A minibinder against the iron-sulfur cluster assembly protein SufT

The surface that this binder covers on bacterial SufT mixes charged and nonpolar side chains. One helical stretch presents an arginine, a glutamate and a lysine, while another sets a methionine and a leucine among more charged residues. The binder, 78 residues long, meets this surface with its first and third helices. All structures and outcomes here are computed, with effects on binding inferred from models of the complex and never measured.

Target sequence: MTTVTMDLPDADDMEARIIEAIKTVYDPEIPVNIYELGLIYSLNVDPLGNHADIEMTLTAPGCPVAGSMPEWVENAVRHQAGVESVNVKIVWEPPWNHDRMSMRAKLELNLL

Starting binder sequence: SMREAVFRRELRMWPMIQRQYRRLLAANPDSLPPRLARLYREVKPPPPEGYSTEEIDAFLRAFRAFERAFFRWLEALR

Folding the sequences together gives this model.
């Protein structure tokens, strides 16, 4: 284990950093970040904190940014959280609906 | 840094949460849990200048604790 030539966060720390990075990515139609919208279905960080696998969805199947959103998330996570590699996969099941939004998101949108 | 980014986001969010807390309290004065009132008083945004890492951490901890309890109360009111 000679890989530690720098301080690497543990998986719990890197997970929190990745979540904060994701919170900087906004849906183009709903003015709330994609984490608060409930678009992230899973986040798995490897034990060394070097790789993250993210499953996410979009607010609608015909979303015009479906091809771009994974790239936006990958870039945000890599640059802001500092994870070395990221895989973002779009999944469509279960379908997103507005009940997946956090209470904070609902408050921001006056839906409470 | 990420800590500063989180701090700035939450600092901007605090007045929005605070406004909703005050509105719901005015509309529901007899329903306020005593713990929520205490947690509200413990949220102390740092001054505009001269804040330390310790002050940021204290604010974030207090805000998170308040926010969790606040949304629980809000859910009970719906």
């Amino acid at each position: 284990m000679t890989t530690v030539t720098m301080d690497l966060p543990d998986a719990d720390d890197m997970e929190a950093r990745i979540i904060e990075a994701i919170k900087t990515v906004y849906d183009p139609e709903i003015p709330v970040n994609i984490y608060e919208l409930g678009l992230i279905y899973s986040l798995n960080v490897d034990p060394l904190g070097n790789h993250a696998d993210i499953e996410m969805t979009l607010t609608a199947p015909g979303c015009p940014v479906a091809g771009s959103m994974p790239e936006w998330v990958e870039n945000a996570v890599r640059h802001q959280a500092g994870v070395e590699s990221v895989n973002v996969k779009i999944v469509w099941e279960p379908p997103w609906n507005h009940d997946r939004m956090s209470m904070r998101a609902k408050l921001e949108l006056n839906l409470l | 840094s990420m800590r500063e980014a989180v701090f700035r986001r939450e600092l901007r969010m605090w007045p929005m949460i605070q406004r909703q807390y005050r509105r719901l309290l005015a509309a529901n004065p007899d329903s306020l849990p005593p713990r929520l009132a205490r947690l509200y008083r413990e949220v102390k945004p740092p001054p505009p200048e001269g804040y330390s890492t310790e002050e940021i951490d204290a604010f974030l901890r207090a805000f998170r604790a308040f926010e969790r309890a606040f949304f629980r109360w809000l859910e009970a009111l719906r």

Each mutant is made from the current lead, initially the starting binder, and compared with it. Mutations are always in the binder.

The first mutant combines Met13 to Ile with Glu75 to Leu. Met13, in helix 1, rests on target Arg104 and Glu108, and Glu75, in helix 3, on target Met103. The pair ranks worse. The binder shifts, and while Leu75 still meets Met103, Ile13 reaches only Arg104. Losing the Glu108 contact may matter, but the two mutations cannot be judged separately.

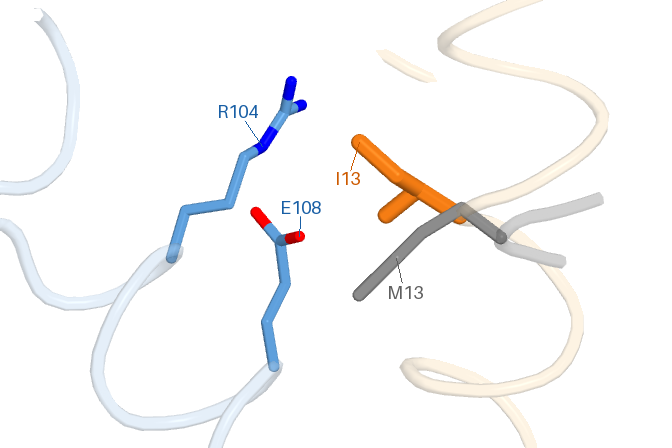
Met13 to Ile beside target Arg104 and Glu108, with the old side chain gray, the new one orange and target residues blue. In every panel, a dashed line is a polar contact in that particular model; the text goes by what most predictions agree on, which may be fewer bonds.

Gln20 to Ala shortens a helix 1 residue that lies against target Leu107. This mutant ranks better and becomes the current lead. Ala20 still touches Leu107, although binder Leu74 loses contact with target Leu112. A small, nonpolar, helix-favoring residue plausibly suits the leucine better than a polar amide does.

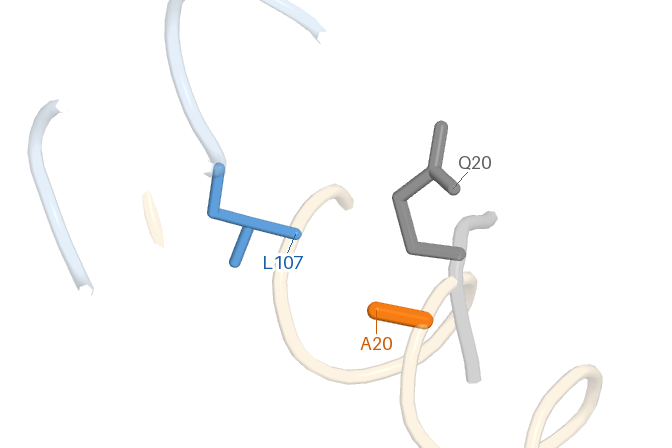
Gln20 to Ala beside target Leu107.

In helix 3, Glu67 to Asp alters a salt-bridge partner of target Arg104. The change is expected to hurt greatly. Asp67 keeps the bridge, but the binder moves, and its Arg78 leaves target Lys106 for Met103. With one methylene fewer, aspartate may reach the arginine only at a cost to the overall fit.

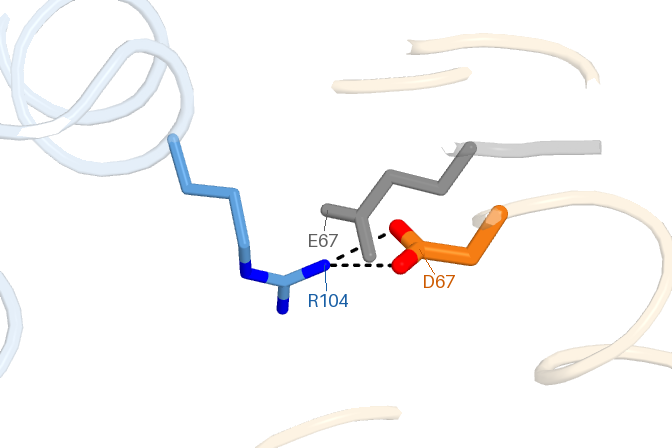
Glu67 to Asp beside target Arg104.

Leu60 to Asn, also in helix 3, replaces a side chain that contacts Asp7 and Leu8 in a target loop. It ranks far worse, and the complex can no longer be modelled reliably. Asparagine is near leucine in size but polar, so it probably forfeits a hydrophobic contact with Leu8.

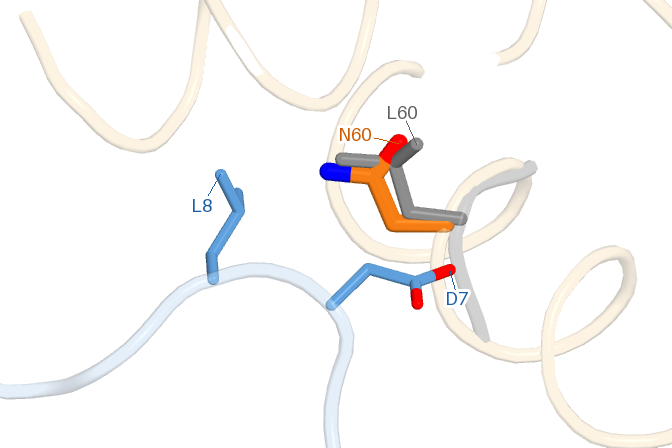
Leu60 to Asn, overlaid on the lead's pose, with target Asp7 and Leu8.

Val6 to Trp enlarges a helix 1 residue that sits against target Leu8 and Glu20. The mutant ranks much worse, with no dependable placement on the target. The indole ring is likely too bulky for the space that valine occupies.

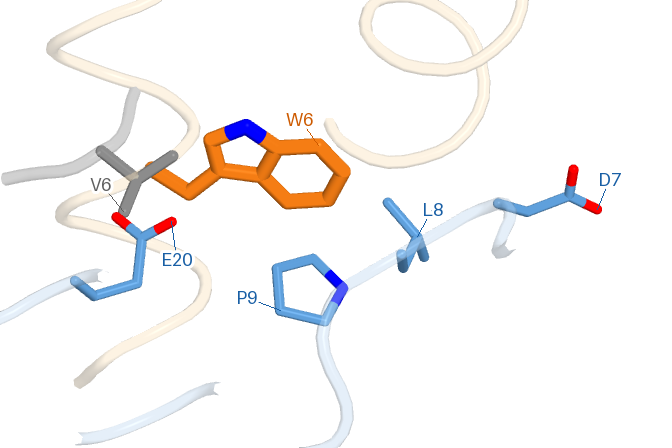
Val6 to Trp with target Asp7, Leu8, Pro9 and Glu20.

Met13 to Lys puts a charge where the lead's methionine touches target Arg104, Leu107 and Glu108. This is expected to hurt badly, and the binding geometry becomes uncertain. Lysine could in principle pair with Glu108, but repulsion from Arg104 and poorer nonpolar packing may outweigh that.

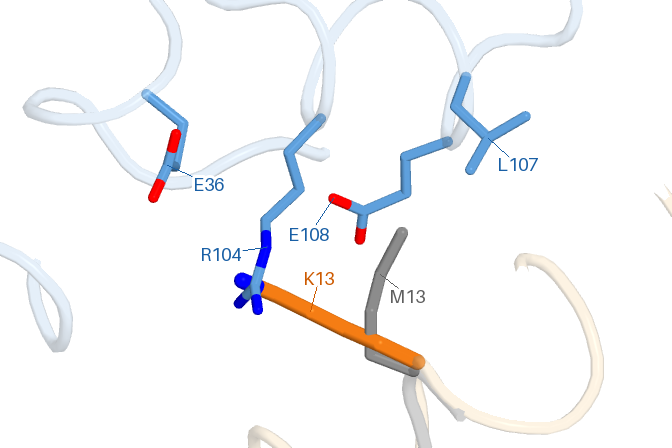
Met13 to Lys, overlaid on the lead's pose, with target Glu36, Arg104, Leu107 and Glu108.

One turn along helix 1, Met16 to Ile changes a residue that leans on target Glu108. The mutation is expected to help, and it joins Ala20 in the current lead. Ile16 touches the same glutamate, so the contacts alone do not explain the gain. A less flexible side chain may be cheaper to hold in place.

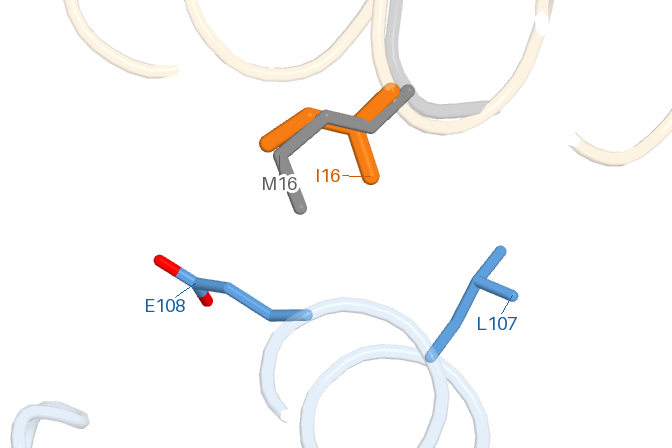
Met16 to Ile beside target Leu107 and Glu108.

Met2 to Tyr places a ring at the beginning of helix 1, where methionine lies across target Arg17 and Glu20. The result ranks worse. Tyr2 keeps those contacts, reaches target Pro9 and hydrogen bonds to the backbone of target Ala16. These additions do not account for the decline, though a rigid ring may fit less comfortably here.

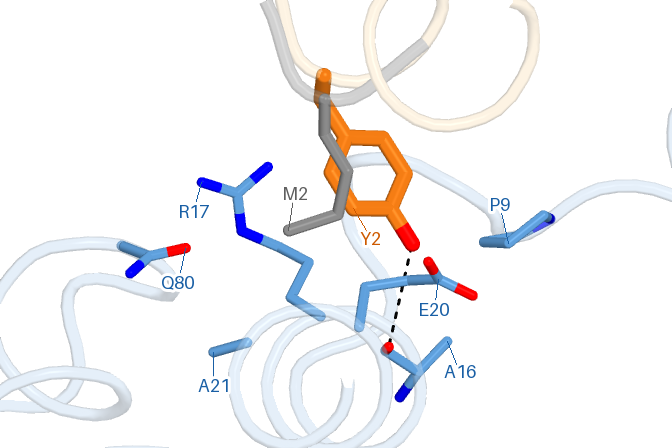
Met2 to Tyr among target residues including Pro9, Ala16, Arg17 and Glu20.

Arg9 to Lys exchanges one positive residue for another in helix 1. The arginine forms a salt bridge with target Glu20, touches Lys23 and lies near Arg104. Lysine ranks far worse and yields no trustworthy model of the complex. Charge alone seems insufficient, and the longer reach and broad hydrogen bonding of arginine may be needed to engage Glu20 among positive neighbors.

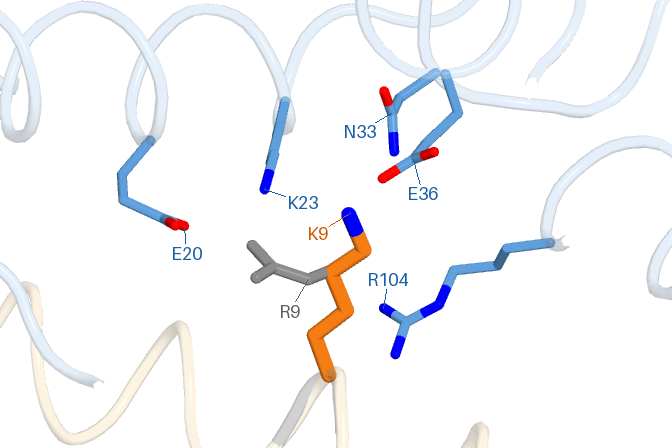
Arg9 to Lys, overlaid on the lead's pose, with target residues including Glu20, Lys23 and Arg104.

Met13 to Gln introduces a neutral amide where methionine now contacts target Arg104 and Glu108. It is expected to hurt. Gln13 retains these contacts and even hydrogen bonds to Glu108, but that may not repay the cost of taking an amide out of water. The isoleucine, lysine and glutamine mutants are all consistent with a preference for a long, unbranched, nonpolar side chain.

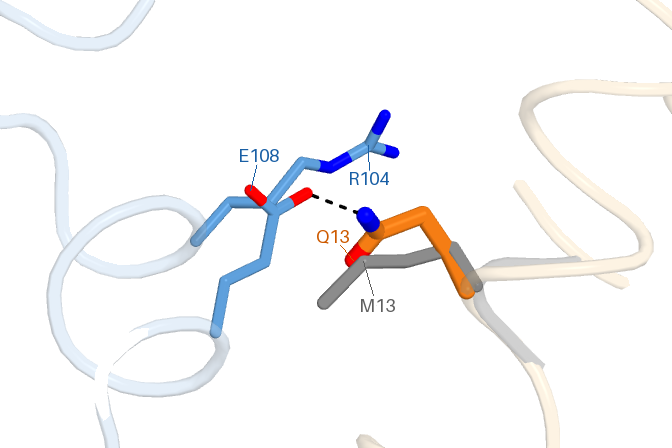
Met13 to Gln beside target Arg104 and Glu108.

Glu67 to Gln keeps the length of the residue that pairs with target Arg104 and removes its charge. This mutant ranks far worse, and its position on the target is unresolved. Together with the aspartate result, this suggests that the site needs both negative charge and glutamate's reach.

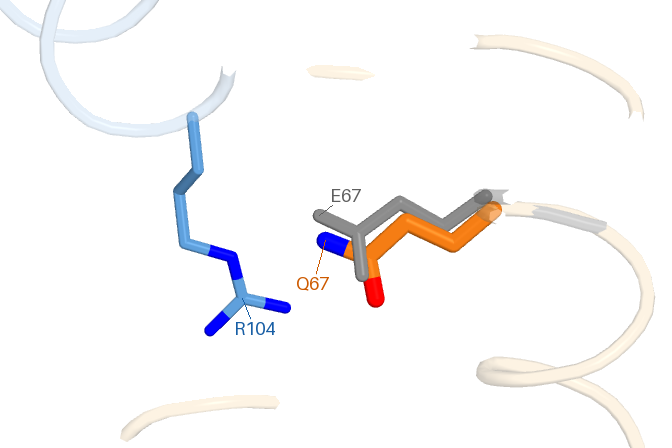
Glu67 to Gln, overlaid on the lead's pose, with target Arg104.

Phe71 to Ser removes a helix 3 ring that covers target Met103, Arg104 and Leu107. The ranking is essentially unchanged, and the lead keeps Phe71. Ser71 only grazes Met103. As the binder shifts, its Glu75 leaves Met103 and its Arg23 gains a hydrogen bond to the backbone of target Leu112, which may offset the lost packing.

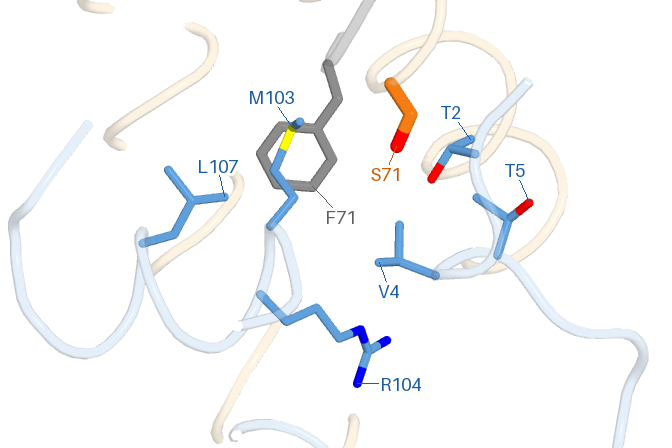
Phe71 to Ser with target residues including Met103, Arg104 and Leu107.

Met2 to Phe comes together with Arg61 to Asn. Met2 rests on target Arg17 and Glu20, while Arg61, in helix 3, just brushes target Thr5 and Asp7. The combination is expected to hurt severely, and no convincing bound arrangement emerges. A poorly fitting ring at position 2 would echo the tyrosine result, but the loss of Arg61 could also be responsible.

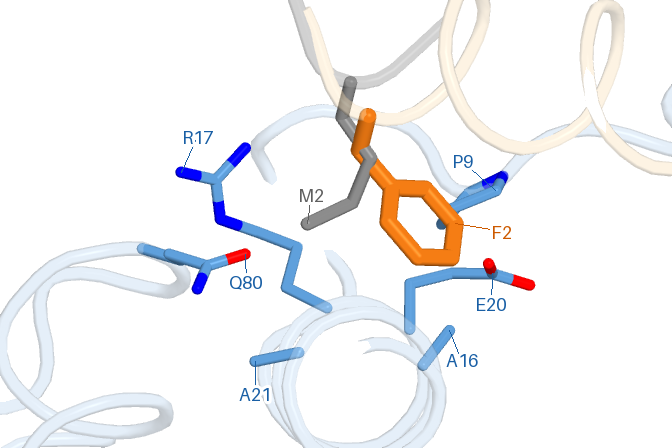
Met2 to Phe, overlaid on the lead's pose, with target residues including Arg17 and Glu20.

Another double mutant pairs Met2 to Asn, against target Arg17 and Glu20, with Glu67 to Tyr, at the salt bridge to target Arg104. It ranks far worse and cannot be placed with confidence. Given the other substitutions at position 67, losing the glutamate could be enough, so the effect of Asn2 remains unknown.

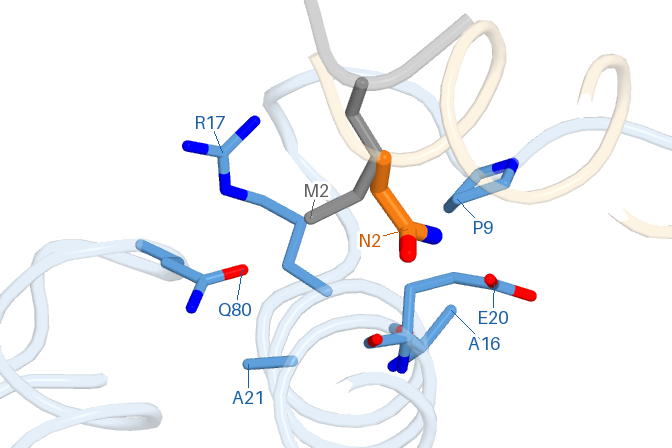
Met2 to Asn, overlaid on the lead's pose, with target residues including Arg17 and Glu20.

Met2 to Leu and Ile17 to Phe both fall in helix 1, where Met2 contacts target Arg17 and Glu20 and Ile17 scarcely reaches target Leu107. The pair ranks better, and both mutations enter the current lead. Leu2 preserves the methionine's contacts, while Phe17 settles against Arg104 and Leu107. The binder shifts, its Arg12 gaining a hydrogen bond to target Tyr26 and its Glu75 leaving target Met103. Fuller packing by the ring is a plausible reason, although neither mutation can be credited alone.

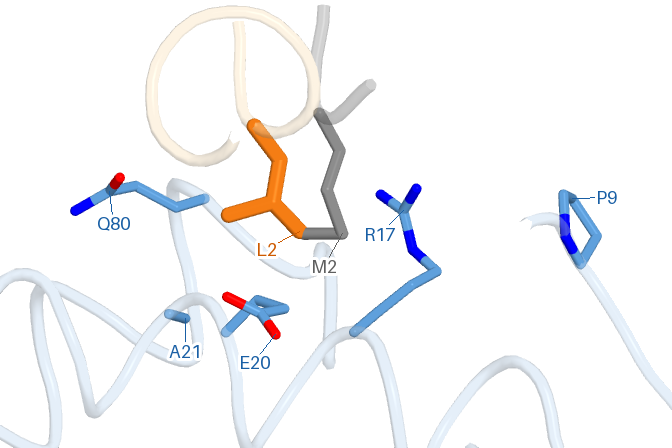
Met2 to Leu with target Pro9, Arg17, Glu20, Ala21 and Gln80.

Glu10 to Lys reverses the charge of a helix 1 residue that forms a salt bridge with target Arg104. The reversal is expected to hurt greatly and leaves no reliable binding mode. It probably turns attraction to the arginine into repulsion.

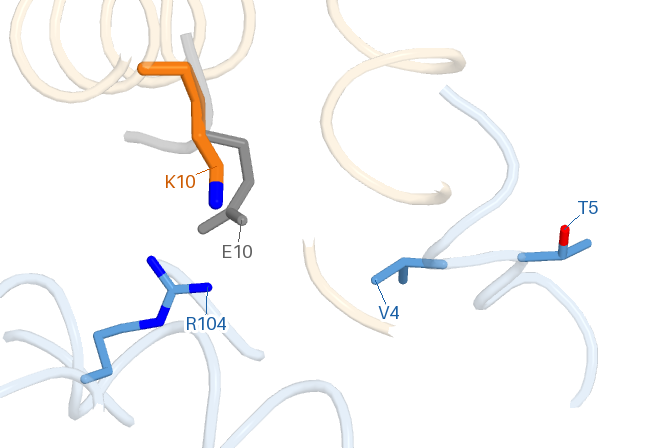
Glu10 to Lys, overlaid on the lead's pose, with target Val4, Thr5 and Arg104.

The best design of the series therefore carries Met2 to Leu, Met16 to Ile, Ile17 to Phe and Gln20 to Ala. It ranks far better than the starting binder, and its interface is predicted with confidence.

Final binder sequence: SLREAVFRRELRMWPIFQRAYRRLLAANPDSLPPRLARLYREVKPPPPEGYSTEEIDAFLRAFRAFERAFFRWLEALR

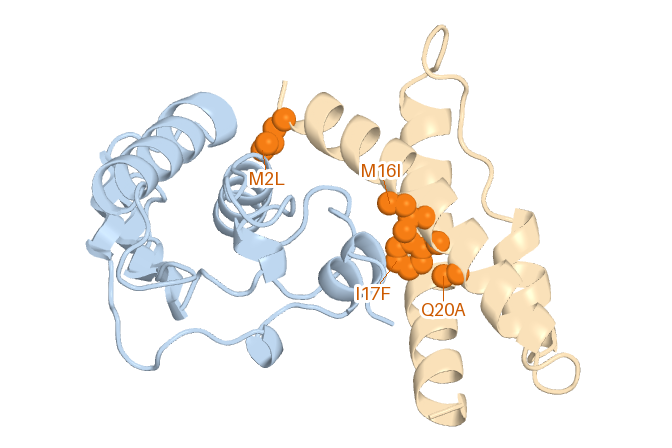
The final complex, with the target pale blue, the binder pale orange and side chains that differ from the start as orange spheres.

Against SufT, the predictions favor precisely matched charges: binder Glu10 and Glu67 facing target Arg104, and binder Arg9 facing target Glu20. In the final model, binder Arg12 and Arg64 also form salt bridges with target Glu108 and Asp7 respectively, though neither position is varied here.

Around these charges, the predictions favor nonpolar side chains of suitable size: valine at binder position 6, methionine at 13, isoleucine at 16, alanine at 20 and leucine at 60, with Leu2 and Phe17 supported as a pair. Phe71 covers target Met103 and Leu107 but appears replaceable. The changes to avoid are a ring at position 2, great bulk at 6, polar residues at 13 or 60, a positive charge at 10, and even conservative substitutions at 9 or 67.